Researcher: This site on a DUF4298 domain-containing protein from Lactobacillales mixes acidic side chains with aromatic ones. How can an antibody Fv cover the rings while compensating the carboxylates for the water they lose?

The target sequence is: MESEARIQAMENHADRVAALLTDFSKSLEAYAKSQAAVNKLSDYYGSEEWYRDFEVSNQGVLPSDLKCGVLSEDQVYNLLTDNYELAIRMLEIATQVIQNY

The starting Fv is: VH: EVQLQESGPSLVKPSQTLSLTCSVTGDSVTSNFRSWIRKFPGNKLEYMGYINKRGGTLYHPSLKSRISITRDTSKNQYYLQLNSVTTEDTATYYCARSTKDYWGQGTSVTVSS VL: DIVLTQSPATLSVTPGDSVSLSCRASQSVGSYLHWYQQKSHESPRLLIKYASTSMSGIPSRFSGSGSGTDFTLSINSVETEDFGMYFCQQSNSRLTTFGGGTKLEIK

Predicted starting complex, target first:
């Protein structure tokens, strides 16, 4: 009876952990694959091509409905810094997991 | 720690040029875009424009004929100049690095005779 | 220009009430919509980025939702420190723009 409740609680924890590990593994793989796109954005932001595209967008020759957020002050900057901060958080969590193992 | 501090006159007469300075510490003024934003007495925010890492600028269309944003890398400062001010330019002016998390404290400017 | 229209202009509430603030964009901004809080005599503070991602240190009573043109900031159980101005901001165009703001005030 006390053992039954304890076993059930531990089984619930095990099921939650197994599901979370499965879901996180999928997201982690997608995240790893996305780093190529992150690198392309990093290479573009502040490049000669970026400044050229910035000047062209000022000339009014681009379609009016063309999405140009990557030419904004901080869209790409914020994506890159958000990615870096997430990487730091992943290191913090990974460190805790390893230290408790 | 990154800090931005606005400075300049609190009172400017109509038709004169408003000149403000943003002093940057903990960061290089060329390491990022640098912007000016103002808040009108009615609590409306207006993004005035920015200077990018290479010195290129983008200005709000309503200000384009009157605004200039420049910088001095040796002093680690950047500047706002707004020509031909009117009472409609009375506002609190902020310098910012990223709208995400680095704003100055703001400086109140009144345009009045 | 992408125009952001916030409604209502003013919300008068009692601490403990739950509220929703609206931001509507004149054209799609995807998820590039951010929410700021500005208290009296302070600089704006980023609360929510990318429509729904809370910044570190923001109380869990704040949440954001929406995409495209319709966005909502929700505050569950308003506290006295929450009174002030709330702005949405879009970063999906070359020139970022702010909404007109919603004032959250004590009833």

Modeller: Every structure and binding effect here is a computer prediction, not a measurement. Numbering is sequential along each chain. Binder residues are marked heavy or light, and unmarked residues belong to the target.

Researcher: Light Arg94 hydrogen-bonds to Ser57 and Asn58 and lies against Cys68 and Leu71. What does light p.Arg94Ser do?

Modeller: It is expected to reduce affinity. No reliable binding geometry emerges, but serine is probably too short to span that patch.

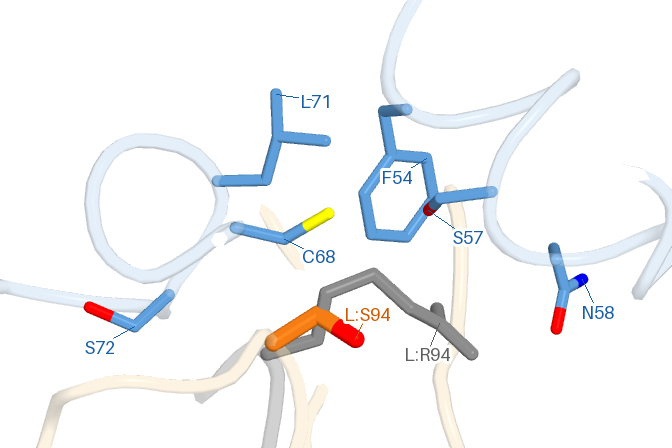
Light p.Arg94Ser near Ser57, Asn58 and Leu71, with the old side chain gray, the new one orange and target residues blue. Here and below, any dashes link polar atoms that lie close in one sampled model; the text follows the consensus of the predictions, so the two can differ.

Researcher: Heavy Arg54 pairs with Glu48 and touches Tyr51, while light Tyr50 touches Leu79 and hydrogen-bonds to Asp82. What about heavy p.Arg54Tyr with light p.Tyr50Thr?

Modeller: Predicted affinity is far lower, and the structure is uncertain. Each mutation removes a carboxylate's partner, but their effects cannot be separated here.

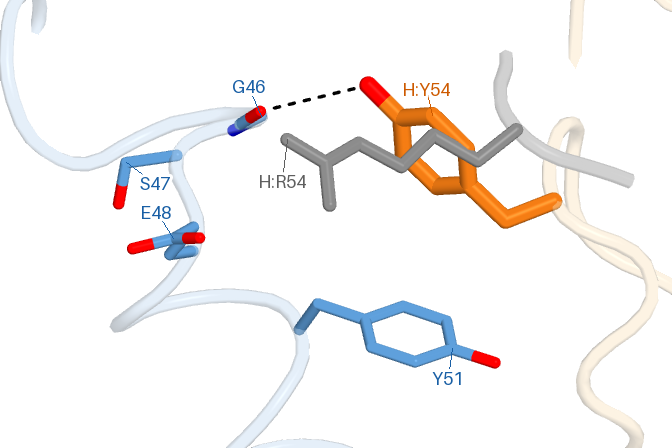
Heavy p.Arg54Tyr near Glu48 and Tyr51.

Researcher: And light p.Tyr50Asn alone, replacing the ring beside Leu79 and Asp82?

Modeller: Expected affinity falls, with no trustworthy placement of the Fv. Asparagine can hydrogen-bond, but likely lacks tyrosine's reach and packing surface.

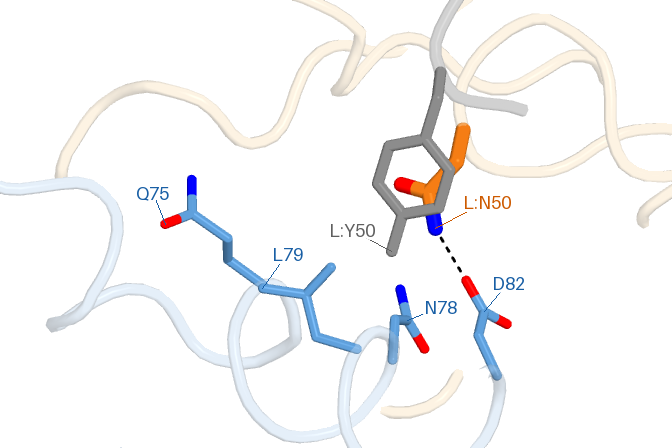
Light p.Tyr50Asn beside Leu79 and Asp82.

Researcher: Light Asn92 touches Lys67 and makes a backbone hydrogen bond with Gly69. How does light p.Asn92Leu fare?

Modeller: Predicted affinity is about the same, so the starting design stays. Both contacts persist, and heavy Ser98 gains bonds to Glu73 and Asp74. The tolerance plausibly reflects a bond that uses only backbone atoms.

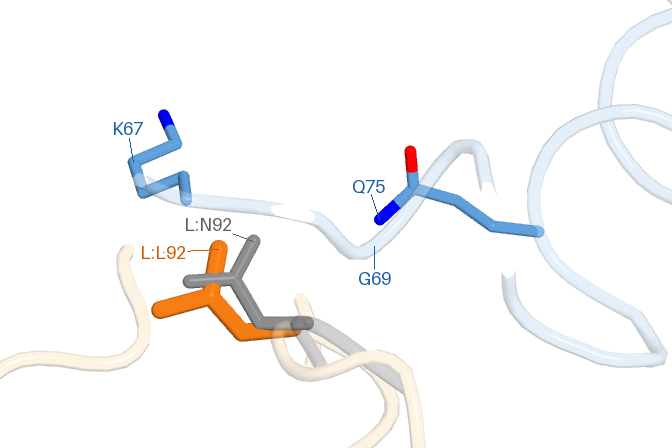
Light p.Asn92Leu with Lys67, Gly69 and Gln75.

Researcher: Heavy Lys100, in CDR-H3, forms salt bridges with Asp82 and Glu85. What follows from heavy p.Lys100Arg?

Modeller: It is expected to enhance affinity, giving the best design so far. Arginine keeps the Asp82 bridge, loses Glu85 and rests against Asn78. Its broad, flat guanidinium may fit this helix better than lysine's amine.

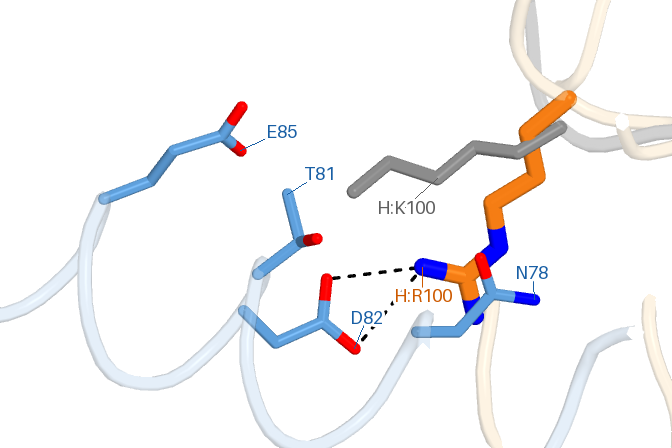
Heavy p.Lys100Arg among Asn78, Asp82 and Glu85.

Researcher: On that background, what about light p.Asn92Asp, where asparagine touches Lys67?

Modeller: Predicted affinity hardly moves, and the mutation is set aside. Aspartate forms a salt bridge with Lys67 and the backbone bond with Gly69, but the cost of shedding water may offset the attraction.

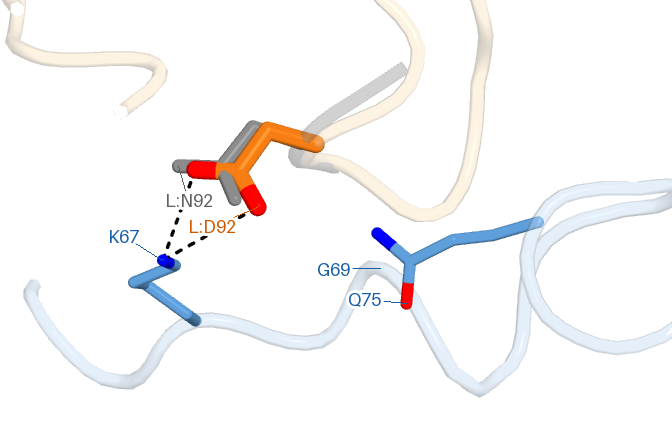
Light p.Asn92Asp beside Lys67 and Gly69.

Researcher: Suppose light p.Arg94Leu replaces the arginine bonded to Ser57 and Asn58?

Modeller: Predicted affinity is lower. Leucine contacts Phe54, Ser57, Asn58 and Leu71 without hydrogen bonds, and heavy Tyr50 loses its bond to Leu71. Together with the serine result, this suggests the position needs both reach and hydrogen-bond donors.

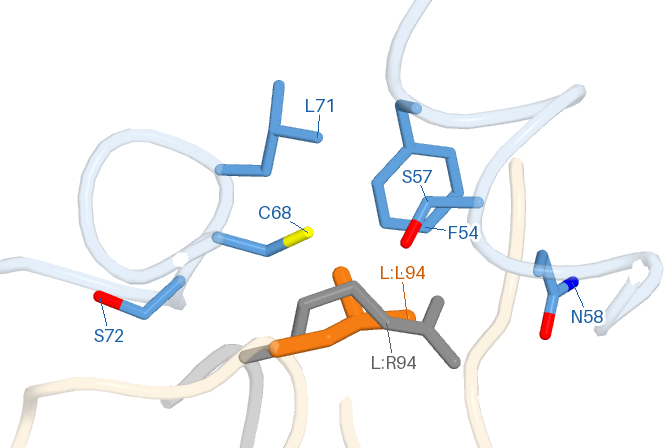
Light p.Arg94Leu among Phe54, Ser57, Asn58 and Leu71.

Researcher: Heavy Tyr50 lies against Phe54 and Glu73 and bonds to the Leu71 backbone. What does heavy p.Tyr50Leu change?

Modeller: Little in predicted affinity, so tyrosine stays. Leucine retains only the Glu73 contact, and heavy Tyr47 loses its bond to Glu73. New packing elsewhere, on Tyr77 and Leu79, may compensate.

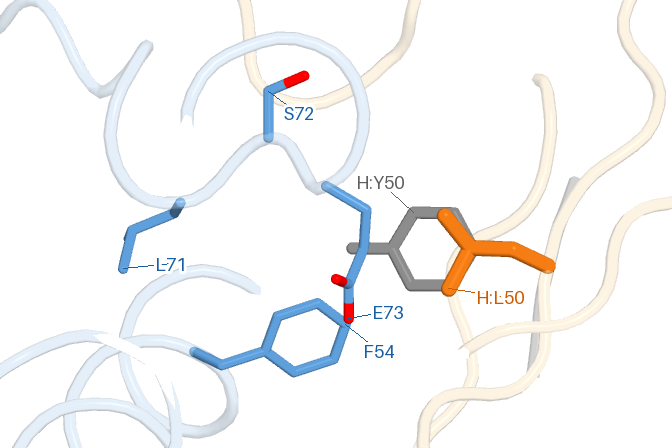
Heavy p.Tyr50Leu near Phe54, Leu71 and Glu73.

Researcher: Heavy Arg100 meets Asn78 and pairs with Asp82. And heavy p.Arg100Met?

Modeller: That is expected to reduce affinity sharply, and the complex cannot be modelled reliably. Methionine is long but neutral, so the positive charge shared by lysine and arginine appears important.

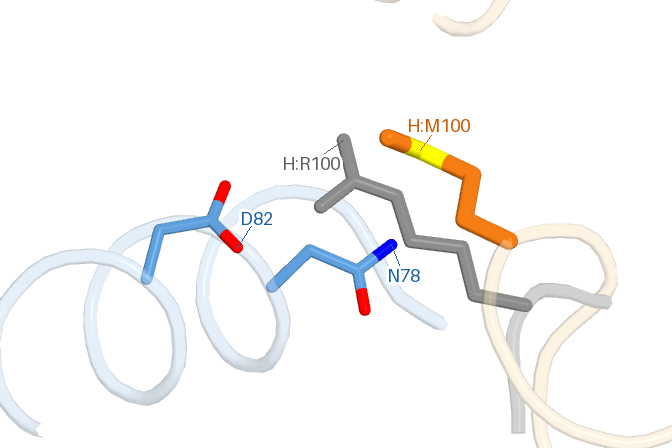
Heavy p.Arg100Met beside Asn78 and Asp82.

Researcher: Heavy Gly56 grazes Phe54, and light Asn92 touches Lys67. What about heavy p.Gly56Trp with light p.Asn92Arg?

Modeller: Predicted affinity is much lower, with no dependable structure. Tryptophan might crowd the interface, or arginine might repel Lys67, but neither mutation appears alone.

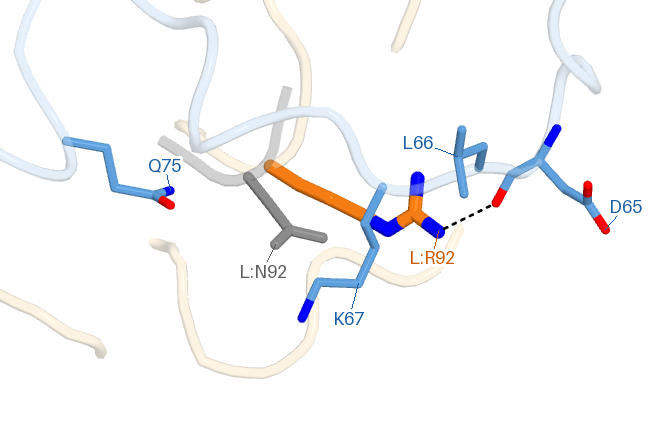
Light p.Asn92Arg near Asp65, Lys67 and Gln75.

Researcher: Heavy Asn52 sits against Tyr51. How does heavy p.Asn52Gln compare?

Modeller: It is expected to reduce affinity. Glutamine contacts Trp50 and Phe54 instead, while heavy Tyr50 loses its Leu71 bond and light Arg94 leaves Cys68. The extra methylene may disturb a close fit.

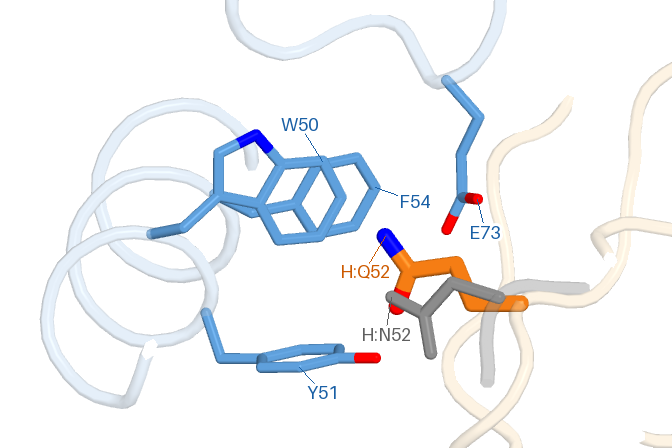
Heavy p.Asn52Gln among Trp50, Tyr51 and Phe54.

Researcher: Light Ser91 bonds through its backbone to Gln75. What happens with light p.Ser91Asn?

Modeller: Predicted affinity is higher, making this the best design so far. Asparagine keeps that bond, leans on Gln75 and hydrogen-bonds to Asp74. Light Asn92 trades its Lys67 contact for a bond to Gln75. These gains probably outweigh losing the bond from heavy Tyr50 to Leu71.

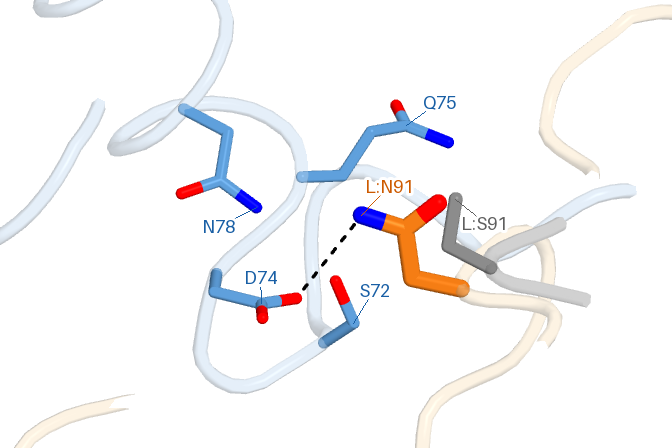
Light p.Ser91Asn beside Asp74 and Gln75.

Researcher: Light Ser93 only brushes Cys68, Gly69 and Ser72. Does light p.Ser93Ile alter anything?

Modeller: Expected affinity is similar, and serine stays. Isoleucine makes equally marginal contact, likely explaining the indifference, although some hydrogen bonds rearrange elsewhere.

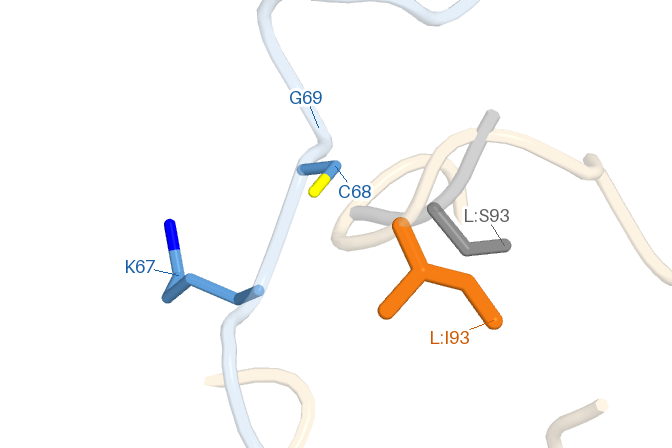
Light p.Ser93Ile near Lys67, Cys68 and Gly69.

Researcher: Light Tyr50 covers Leu79 and Asp82, bonding to the latter. What about light p.Tyr50Glu?

Modeller: Predicted affinity drops. Glutamate puts a negative charge close to Asp82, so repulsion probably accompanies the loss of the ring.

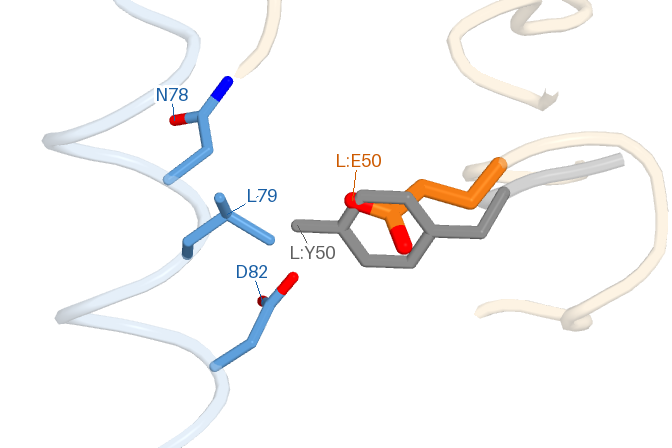
Light p.Tyr50Glu beside Leu79 and Asp82.

Researcher: Heavy Phe33 contacts Tyr45, Trp50 and Glu73, while light Asn91 bonds to Asp74 and Gln75. What of heavy p.Phe33His with the reversion light p.Asn91Ser?

Modeller: The pair is expected to reduce affinity. Histidine keeps Glu73 and bonds to Asp74 but leaves both aromatics, and serine retains only the backbone bond to Gln75. The reversion undoes an earlier gain, so histidine's share is unclear.

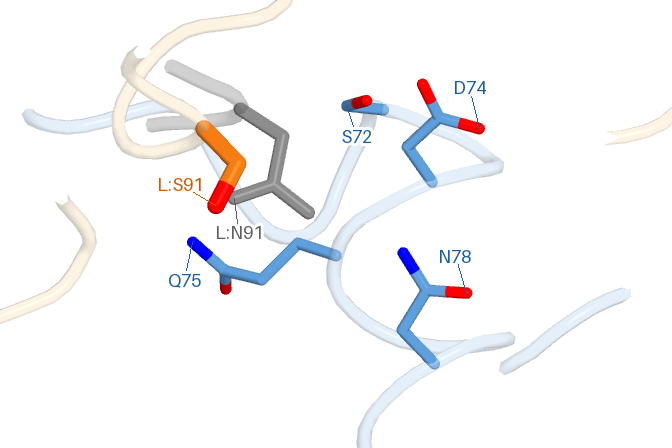
Light p.Asn91Ser near Asp74 and Gln75.

Researcher: And heavy p.Arg54Phe, at the arginine meeting Glu48 and Tyr51?

Modeller: Predicted affinity is essentially unchanged, so arginine remains. Phenylalanine touches Gly46 instead, and heavy Asn32 gains a bond to Tyr77. The Glu48 salt bridge seems dispensable.

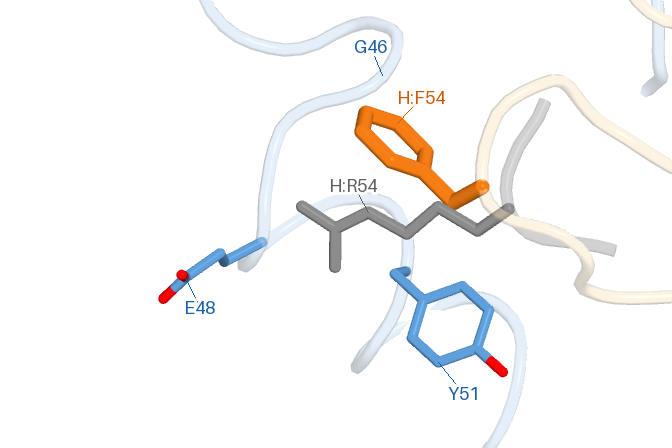
Heavy p.Arg54Phe with Gly46, Glu48 and Tyr51.

Researcher: Heavy Phe33 meets Tyr45, Trp50 and Glu73, and light Ser93 skims Cys68, Gly69 and Ser72. How about heavy p.Phe33Tyr with light p.Ser93Phe?

Modeller: Expected affinity holds roughly level, and neither is kept. Tyrosine contacts Glu73 and Asp74, perhaps offsetting the lost aromatic contacts, while phenylalanine stays peripheral.

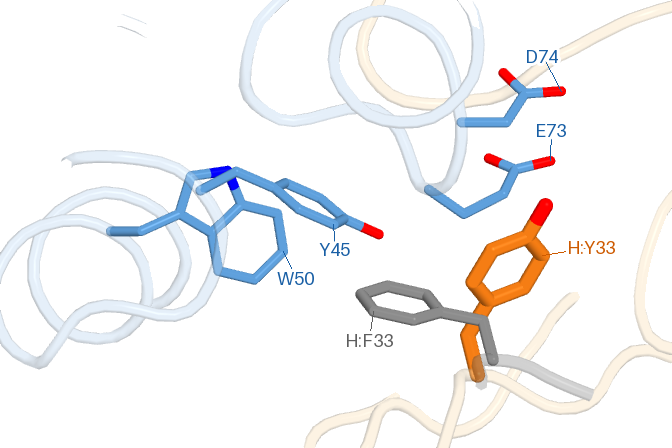
Heavy p.Phe33Tyr among Tyr45, Trp50, Glu73 and Asp74.

Researcher: Light Asn92 now bonds to Gly69 and Gln75, and light Ser93 still skims Cys68, Gly69 and Ser72. What about light p.Asn92Asp with light p.Ser93Gly?

Modeller: Together they are expected to enhance affinity, and both are kept. Aspartate pairs with Lys67 and retains the Gly69 bond, while glycine makes little contact. Heavy Ser35 gains a bond to Glu73, and heavy Tyr50 touches Ser72 and regains its Leu71 bond. Aspartate alone makes little difference on an earlier background, so glycine may help the loop settle, though its contribution is not isolated.

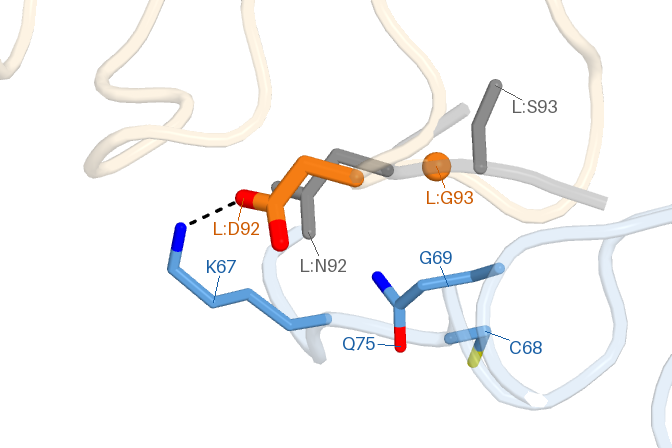
Light p.Asn92Asp and p.Ser93Gly near Lys67, Cys68, Gly69 and Gln75.

Researcher: Which design is best overall?

Modeller: The one carrying heavy p.Lys100Arg and light p.Ser91Asn, p.Asn92Asp and p.Ser93Gly. Its predicted affinity is far higher than the starting design's, and its interface is modelled with confidence.

Its sequence is: VH: EVQLQESGPSLVKPSQTLSLTCSVTGDSVTSNFRSWIRKFPGNKLEYMGYINKRGGTLYHPSLKSRISITRDTSKNQYYLQLNSVTTEDTATYYCARSTRDYWGQGTSVTVSS VL: DIVLTQSPATLSVTPGDSVSLSCRASQSVGSYLHWYQQKSHESPRLLIKYASTSMSGIPSRFSGSGSGTDFTLSINSVETEDFGMYFCQQNDGRLTTFGGGTKLEIK

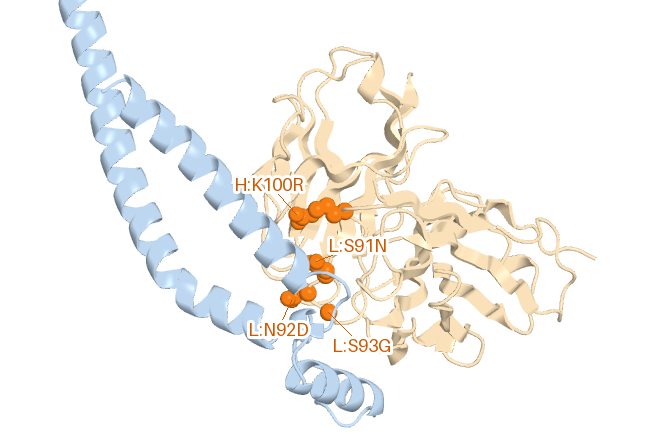
The final complex, with the target pale blue, the binder pale orange and the mutated side chains as orange spheres.

Researcher: So what does this target want from a binder?

Modeller: The predictions favor surrounding Asp82 with a positive charge at heavy 100, preferably arginine, and a tyrosine at light 50 that also covers Leu79. In CDR-L3, they favor light Asn91 for Asp74 and Gln75, light Asp92 facing Lys67 when combined with light Gly93, and the long, hydrogen-bonding light Arg94 for Ser57 and Asn58. The compact heavy Asn52 suits the aromatic patch around Tyr51.

Heavy 50 tolerates leucine, heavy 54 accepts phenylalanine, and bulk at light 93 brings no evident benefit. The predictions argue against neutralizing heavy 100, lengthening heavy 52, shortening light 94, or putting small polar or acidic residues at light 50.